# Designing a nanobody against a DUF1659 domain protein

The target is the DUF1659 domain-containing protein from *Philodulcilactobacillus myokoensis*. The binder is a nanobody, a single antibody domain that meets its target mainly through three loops: CDR1, CDR2 and CDR3.

Target sequence: MIKRQWNKTNVVYKMAGIKHPNGLKRSFNNVIAEVSDQQLATFGKILETLSDGDKFESATITDNTQVFDVNA

Starting nanobody sequence: QVQLVQSGGGLVQAGGSLRLSCAASVRSYSIALMGWYRQAPGKQRELVADILSDYSTKYADSGKGRFTISRDNAKNTVYLQMNRLKPEDTAVYYCHAFSFSRDGGAAWGQGTQVTVSS

Numbering runs sequentially along each chain as shown, not by an antibody scheme.

## The site on the target

The target surface considered here combines three elements. One helix offers Q39, T42, F43, I46, L47 and L50. Strands contribute W6, V11, R26, F28 and N29, and a loop runs from N30 through V31, I32, A33 and E34 to V35. Much of this is greasy, with a positive charge at R26, a negative one at E34 and polar groups at N29, N30, Q39 and T42.

Every structure and every ranking below is computed; nothing has been measured in a laboratory. The starting design is the first current lead, and its predicted placement on the target is too uncertain to assign contacts.

## CDR3 and CDR2: positions 100, 101 and 54

The first variant is F100T+S101T, two neighboring replacements in the binder's CDR3. With the lead's placement unsettled, nothing reliable can be said about what F100 or S101 touches. The variant ranks lower than the current lead, so the starting design is kept. Its own placement is equally unclear. Threonine is smaller and more polar than phenylalanine, which may weaken greasy contact at position 100, but the pair cannot be separated.

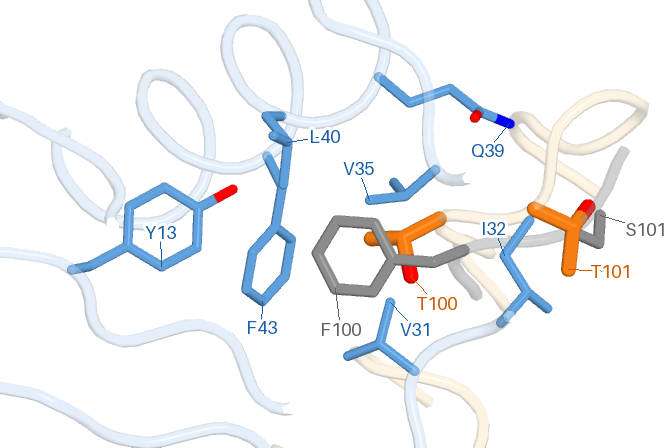
Close-up of F100T+S101T, with the old side chains in gray, the new ones in orange and target residues including V31, V35, Q39 and F43 in blue. Only one of the repeated predictions is pictured each time, with dashes for its possible hydrogen bonds; some don't hold up in repeat predictions, and the text doesn't count them.

The next variant, D54G+F100A, spans two loops. D54 is an acidic residue in CDR2 and F100 is the same CDR3 aromatic as before; neither has a dependable contact in the lead. Together the replacements make a poorer predicted binder, and the starting design stays in place. No clear contacts appear for G54 or A100. Both changes remove most of a side chain, so lost contact surface is a possible reason, though not one the model can confirm.

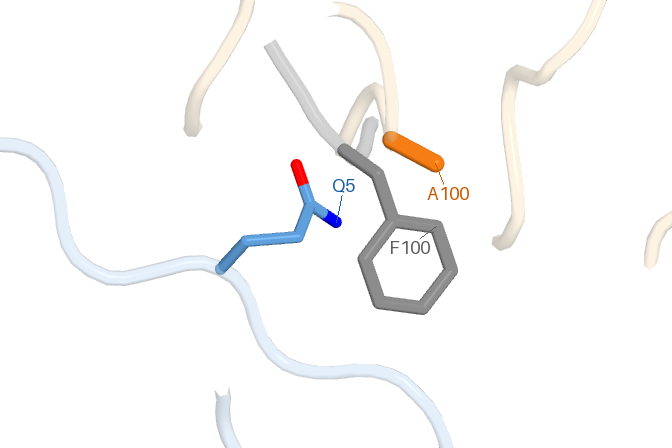
Close-up of F100A, with the old binder laid onto the new pose and target residue Q5 drawn.

D54F tests CDR2 position 54 alone, exchanging a small negative side chain for a large aromatic one. What D54 meets in the starting design is still undetermined. In silico, the variant performs about level with the lead, which is therefore not replaced. F54 has no dependable contact either, so the structure offers no explanation.

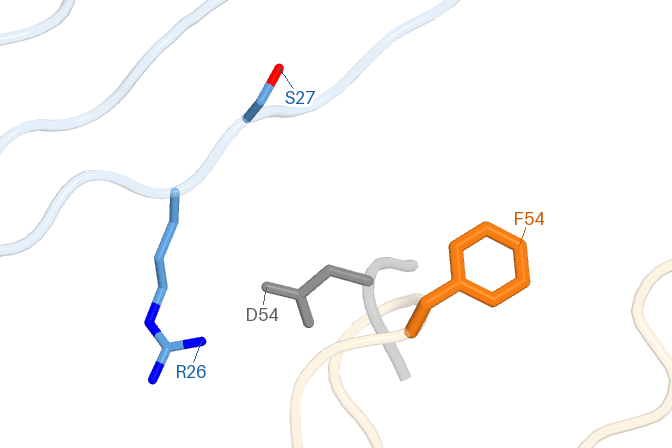
Close-up of D54F, with target residues R26 and S27 drawn.

F100V+S101D returns to CDR3. Position 100 stays greasy but becomes smaller, while position 101 gains a negative charge. The old residues have no assignable partners. This variant is predicted to diminish binding relative to the starting design, which remains the current lead. The new side chains are no better resolved. The added charge may be unwelcome beside a largely greasy surface, but the smaller side chain at 100 could matter just as much.

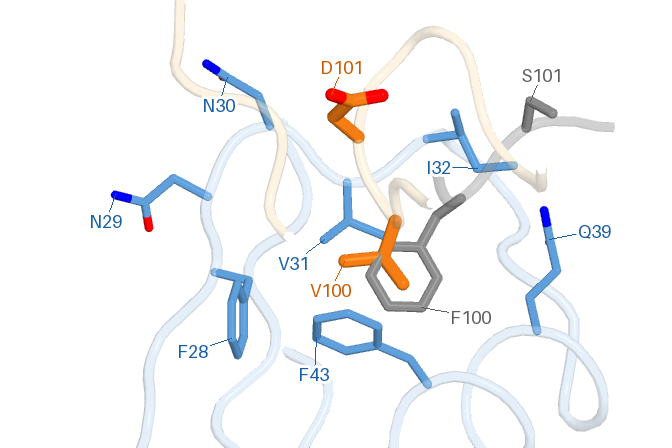
Close-up of F100V+S101D, with target residues including F28, V31, I32, Q39 and F43 drawn.

## CDR1 alongside its neighboring loops

A32G+R102W pairs a CDR1 replacement with one in CDR3. A32 loses its small methyl side chain, and R102 trades a positive charge for a bulky aromatic ring. Contacts for both old residues are unknown. The variant underperforms the lead in silico and is not carried forward. G32 and W102 remain without a trustworthy placement, and the contacts do not show which replacement matters.

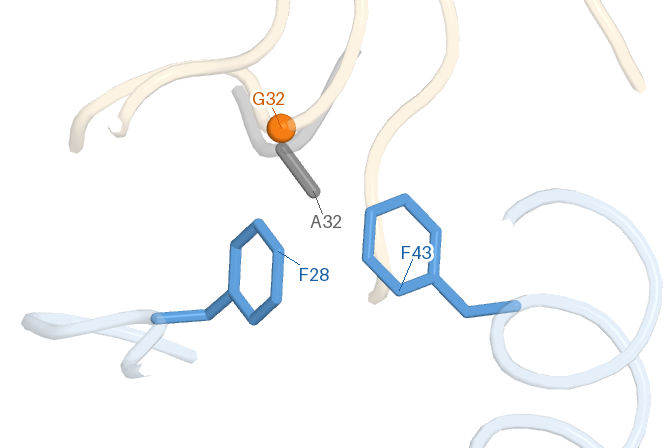
Close-up of A32G, with target residues F28 and F43 drawn.

S30Y+L52V enlarges a small polar residue in CDR1 and trims a greasy one in CDR2. Again, the lead gives no reliable partners for S30 or L52. The ranking is essentially unchanged, and the starting design continues as the lead. Neither Y30 nor V52 gains an assignable contact, so any opposing effects would be hidden.

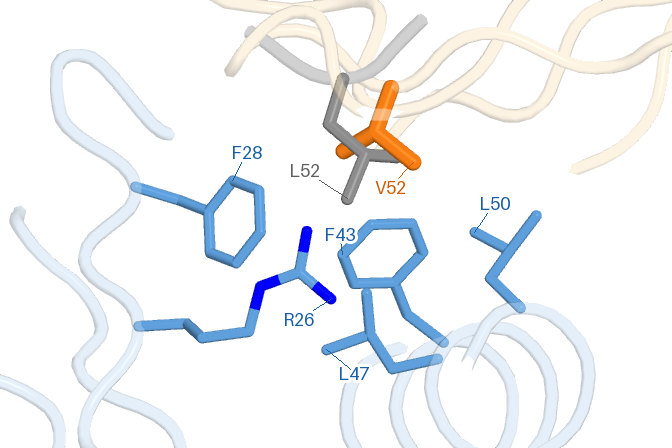
Close-up of L52V, with target residues R26, F28, F43, L47 and L50 drawn.

## CDR3: positions 100 and 101 again

F100L+S101G replaces an aromatic with a flexible greasy side chain and removes the side chain next to it. Both positions lack assigned contacts in the lead. The variant ranks far higher and becomes the current lead.

Its placement is now clear. L100 lies against target residues V11, V31, V35, Q39 and F43, while the backbone of G101 hydrogen-bonds to Q39. A likely reason is that leucine's greasy side chain suits this mostly greasy group. The two replacements arrive together, however, so neither can claim the gain alone.

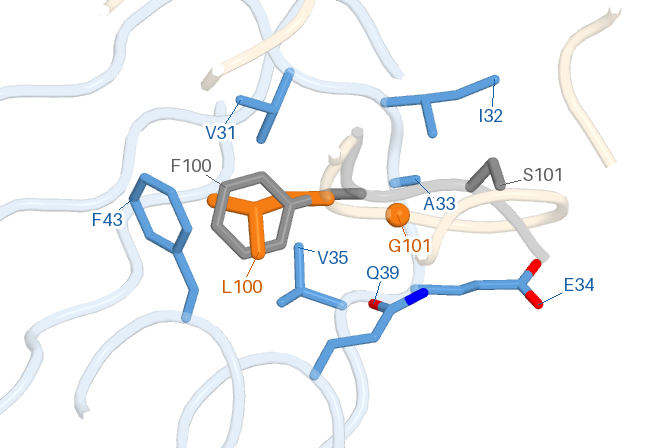
Close-up of F100L+S101G, with target residues including V31, I32, V35, Q39 and F43 drawn.

## CDR2: position 56 beside R26

S56F changes a single residue in CDR2. In the current lead, S56 hydrogen-bonds to the target's R26. Exchanging this small polar side chain for an aromatic one is expected to enhance affinity, and S56F becomes the new lead.

F56 now rests against R26. Elsewhere, binder residue A32 meets F28 and L52 reaches R26. The ring probably offers the long arginine side chain a broader surface than serine does, enough to offset the lost hydrogen bond.

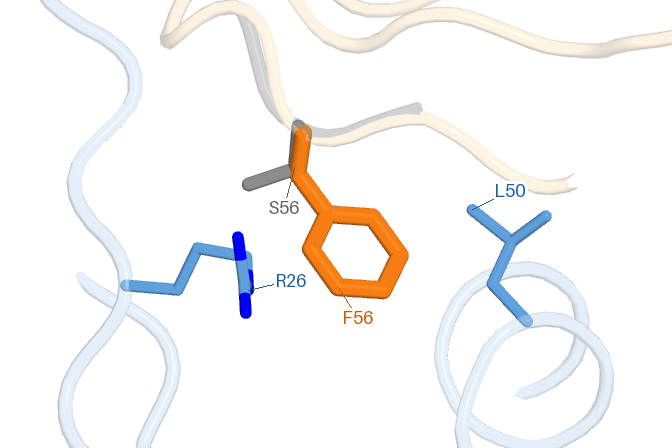
Close-up of S56F, with target residues R26 and L50 drawn.

F56G acts on the same position, taking away the ring that lies against R26. It is a much poorer predicted binder than the lead, which keeps F56.

G56 has no stable partner on the target. The side chain of Y55 gains a hydrogen bond to the backbone of S27 and also contacts S27, but other contacts disappear: S28's backbone bond to N30, Y29 against W6, and L52 against R26. With no side chain, glycine cannot replace the surface F56 provides. Because this is a single replacement, the predicted loss belongs to position 56.

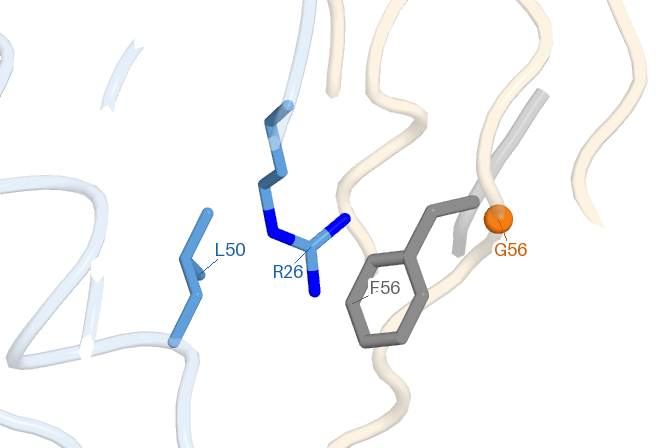
Close-up of F56G, with target residues R26 and L50 drawn.

## Across the three loops

S30T+G104P joins CDR1 to CDR3. In the lead, S30 forms a backbone-to-backbone hydrogen bond with the target's N30, and G104 makes only marginal contact with Q39. The variant ranks far lower, leaving the lead unchanged.

The predicted placement becomes uncertain, so neither T30 nor P104 can be given contacts. Proline is much more rigid than glycine and may disturb the loop, but S30T is not tested separately.

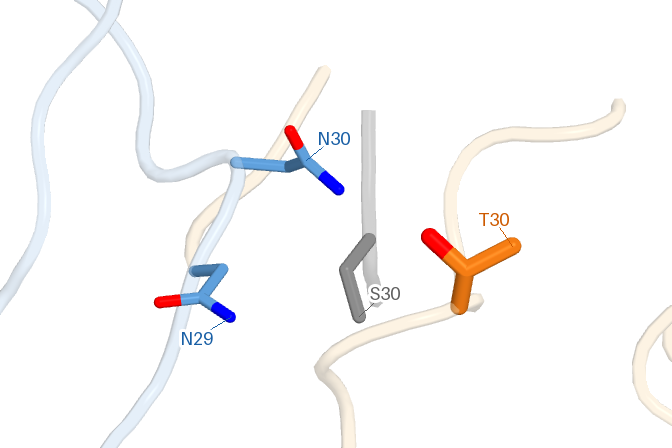
Close-up of S30T, with target residues N29 and N30 drawn.

S53A+D54E makes two adjacent replacements in CDR2. S53 only grazes F28, whereas D54 forms a salt bridge with R26. This variant is predicted to diminish binding sharply and is set aside.

A reliable placement is lost again, taking the contacts of A53 and E54 with it. Glutamate preserves the negative charge but is longer than aspartate, so it may not pair with R26 equally well. The contribution of S53A remains open.

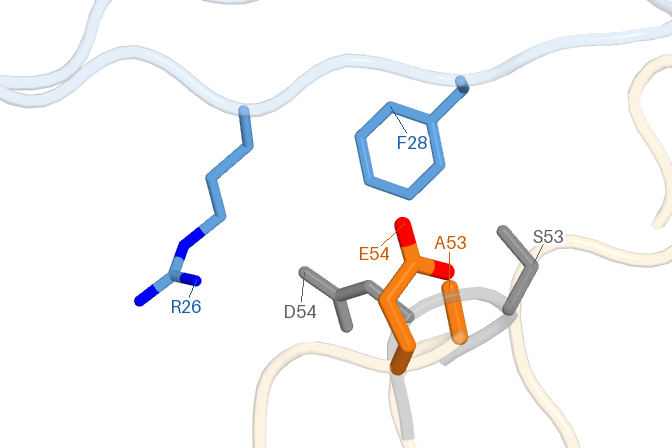
Close-up of S53A+D54E, with target residues R26 and F28 drawn.

D50F+L100E changes one residue in CDR2 and one in CDR3. The binder's D50 lies against the target's L50. L100 sits among V11, V31, V35, Q39 and F43, and its backbone pairs with that of I32. In silico, the variant underperforms by a wide margin; the lead retains D50 and L100.

Neither F50 nor E100 has a dependable position. Placing a negative charge in L100's mostly greasy surroundings is a plausible cause, although D50F may also contribute.

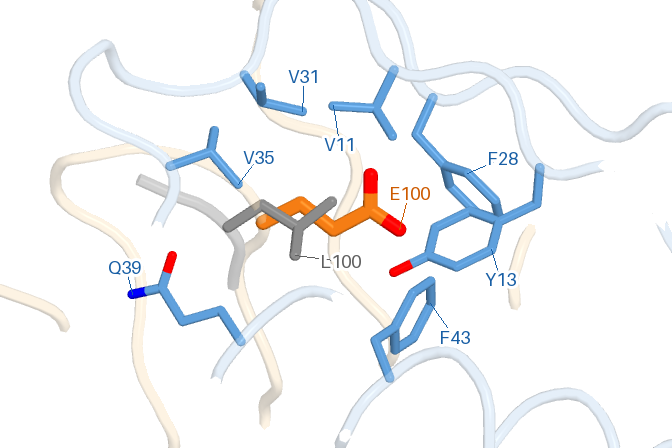
Close-up of L100E, with the variant laid onto the earlier design's pose and target residues including V11, V31, V35, Q39 and F43 drawn.

A32P+T57I places a proline in CDR1 and an isoleucine in CDR2. A32 contacts F28 and F43 on the target; T57 has no lasting contact there. The pair ranks higher and becomes the current lead.

P32 keeps both partners of A32, and I57 still has none. F56 additionally reaches the target's L50. Proline's larger nonpolar surface may suit the two phenylalanines better than alanine's, but the separate effect of T57I is unknown.

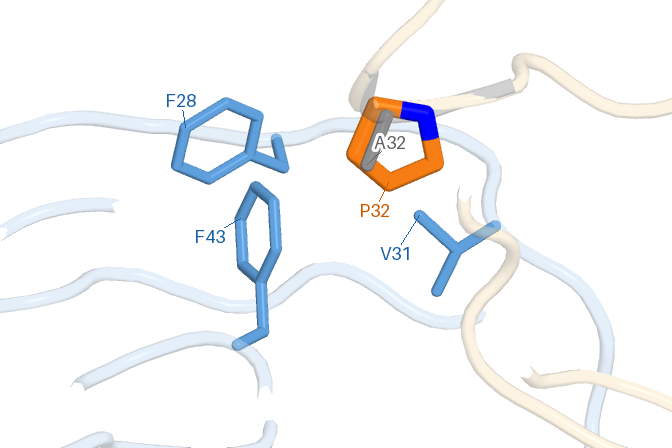
Close-up of A32P, with target residues F28, V31 and F43 drawn.

## CDR3 and its partners

L52Y+L100F exchanges two leucines for aromatics, one in CDR2 and one in CDR3. L52 contacts R26, F28, L47 and L50. L100 keeps its greasy group around V11, V31, V35 and F43, its contact with Q39 and its backbone bond with I32. The variant is a far poorer predicted binder, and both leucines remain in the lead.

Y52 still meets F28, L47 and L50 and adds F43, but loses R26. F100 adds L40 while losing V11 and the backbone bond. F98 gains Q39; in CDR1, both S28 and S30 lose their hydrogen bonds to N30, and Y29 leaves W6. The rigid rings may fit less well than leucines, but the two positions cannot be judged apart.

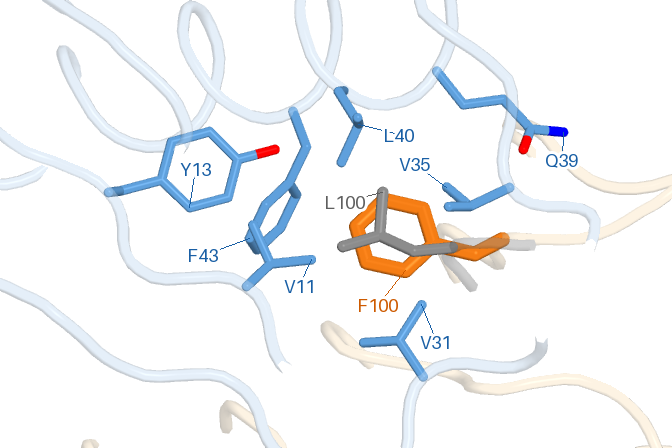
Close-up of L100F, with target residues including V11, V31, V35, Q39, L40 and F43 drawn.

G101N+R102I affects two consecutive CDR3 residues. The backbone of G101 hydrogen-bonds to Q39. R102 forms a salt bridge with E34, lies against it, and pairs through its backbone with A33. These replacements are expected to reduce affinity greatly, so the lead does not change.

N101 shifts its contact to I32, while I102 only skims I32, E34 and Q39. S28's bond to N30, Y29's contact with W6 and F56's contact with L50 also vanish. Isoleucine has no charge with which to answer E34, a likely part of the loss; G101N may account for some of it too.

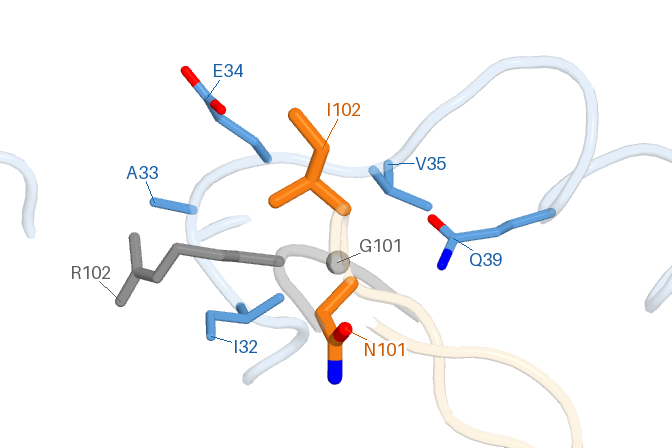
Close-up of G101N+R102I, with target residues I32, A33, E34, V35 and Q39 drawn.

Y29L+F98W replaces an aromatic in CDR1 and enlarges another in CDR3. Y29 contacts W6, V31 and I32; F98 contacts T42, F43 and I46 on the helix. The variant ranks far lower than the lead, which keeps both original aromatics.

L29 retains only I32, whereas W98 holds all three helix partners. S28's bond to N30 and L100's contact with V11 are also lost. Losing the aromatic contact with W6 may contribute, yet the preserved contacts of W98 do not prove that F98W is harmless.

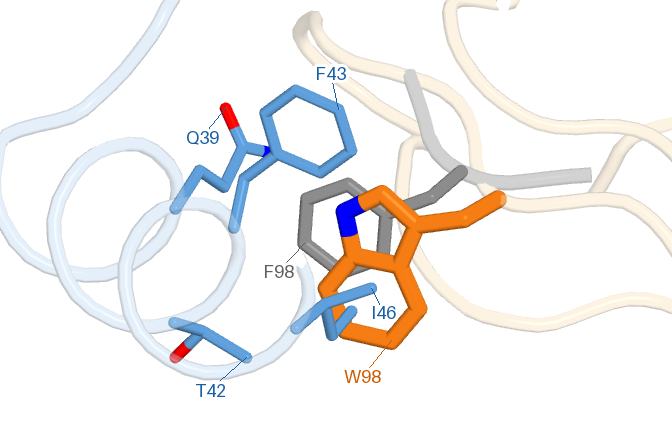
Close-up of F98W, with target residues Q39, T42, F43 and I46 drawn.

S99A+D103G simplifies two CDR3 side chains, removing a hydroxyl at 99 and a negative charge at 103. Neither S99 nor D103 has a stable contact with the target. The variant outperforms the lead in silico and takes its place.

A99 comes only marginally near Q39, and G103 remains without a partner. V26 gains I32 and F98 gains Q39, while F56 gives up L50. These modest exchanges do not clearly explain the improvement, nor do they show which replacement drives it.

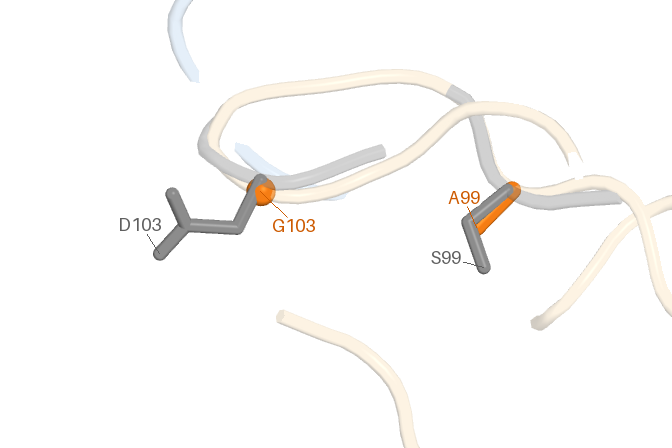
Close-up of S99A+D103G, with no target residue close enough to be drawn.

## The best design and what this target wants

The best design overall is this last variant, which ranks far higher than the starting nanobody and has a clearly predicted interface. It carries F100L, S101G, S56F, A32P, T57I, S99A and D103G.

Final nanobody sequence: QVQLVQSGGGLVQAGGSLRLSCAASVRSYSIPLMGWYRQAPGKQRELVADILSDYFIKYADSGKGRFTISRDNAKNTVYLQMNRLKPEDTAVYYCHAFALGRGGGAAWGQGTQVTVSS

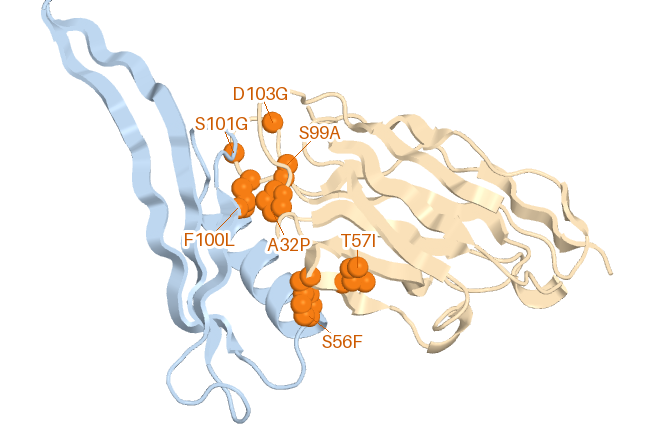
The whole final complex, with the target in pale blue, the binder in pale orange and the side chains that differ from the start as orange spheres.

The predictions favor a greasy center in CDR3. Leucine at 100 suits V11, V31, V35 and F43; the variants with threonine, alanine, valine, glutamate or phenylalanine there all rank lower than their respective leads, though always alongside a second replacement. F98 supports this center along the helix, at Q39, T42, F43 and I46.

Around it, charges need matching partners: D54 for R26 and R102 for E34. Glutamate at 54 looks unfavorable in its pair, while the neutral result for D54F comes from a design without a settled placement. An aromatic at 56 to cover R26 is the clearest single-residue lesson, supported by both S56F and F56G.

L52 adds greasy contact with F28, L47 and L50 as well as touching R26. In CDR1, Y29 meets W6, V31 and I32, P32 meets F28 and F43, and the backbones of S28 and S30 hydrogen-bond to N30. Glycine at 101 accompanies a backbone bond to Q39, and the pair that replaces it with asparagine ranks far lower.

The predictions therefore advise against putting a charge at 100, removing the side chain at 56 or giving up the charge at 102. They also urge caution with larger aromatics in place of L52 and L100, and with proline at 104. The benefits of T57I, S99A and D103G remain unexplained by direct contacts and are best treated as tentative.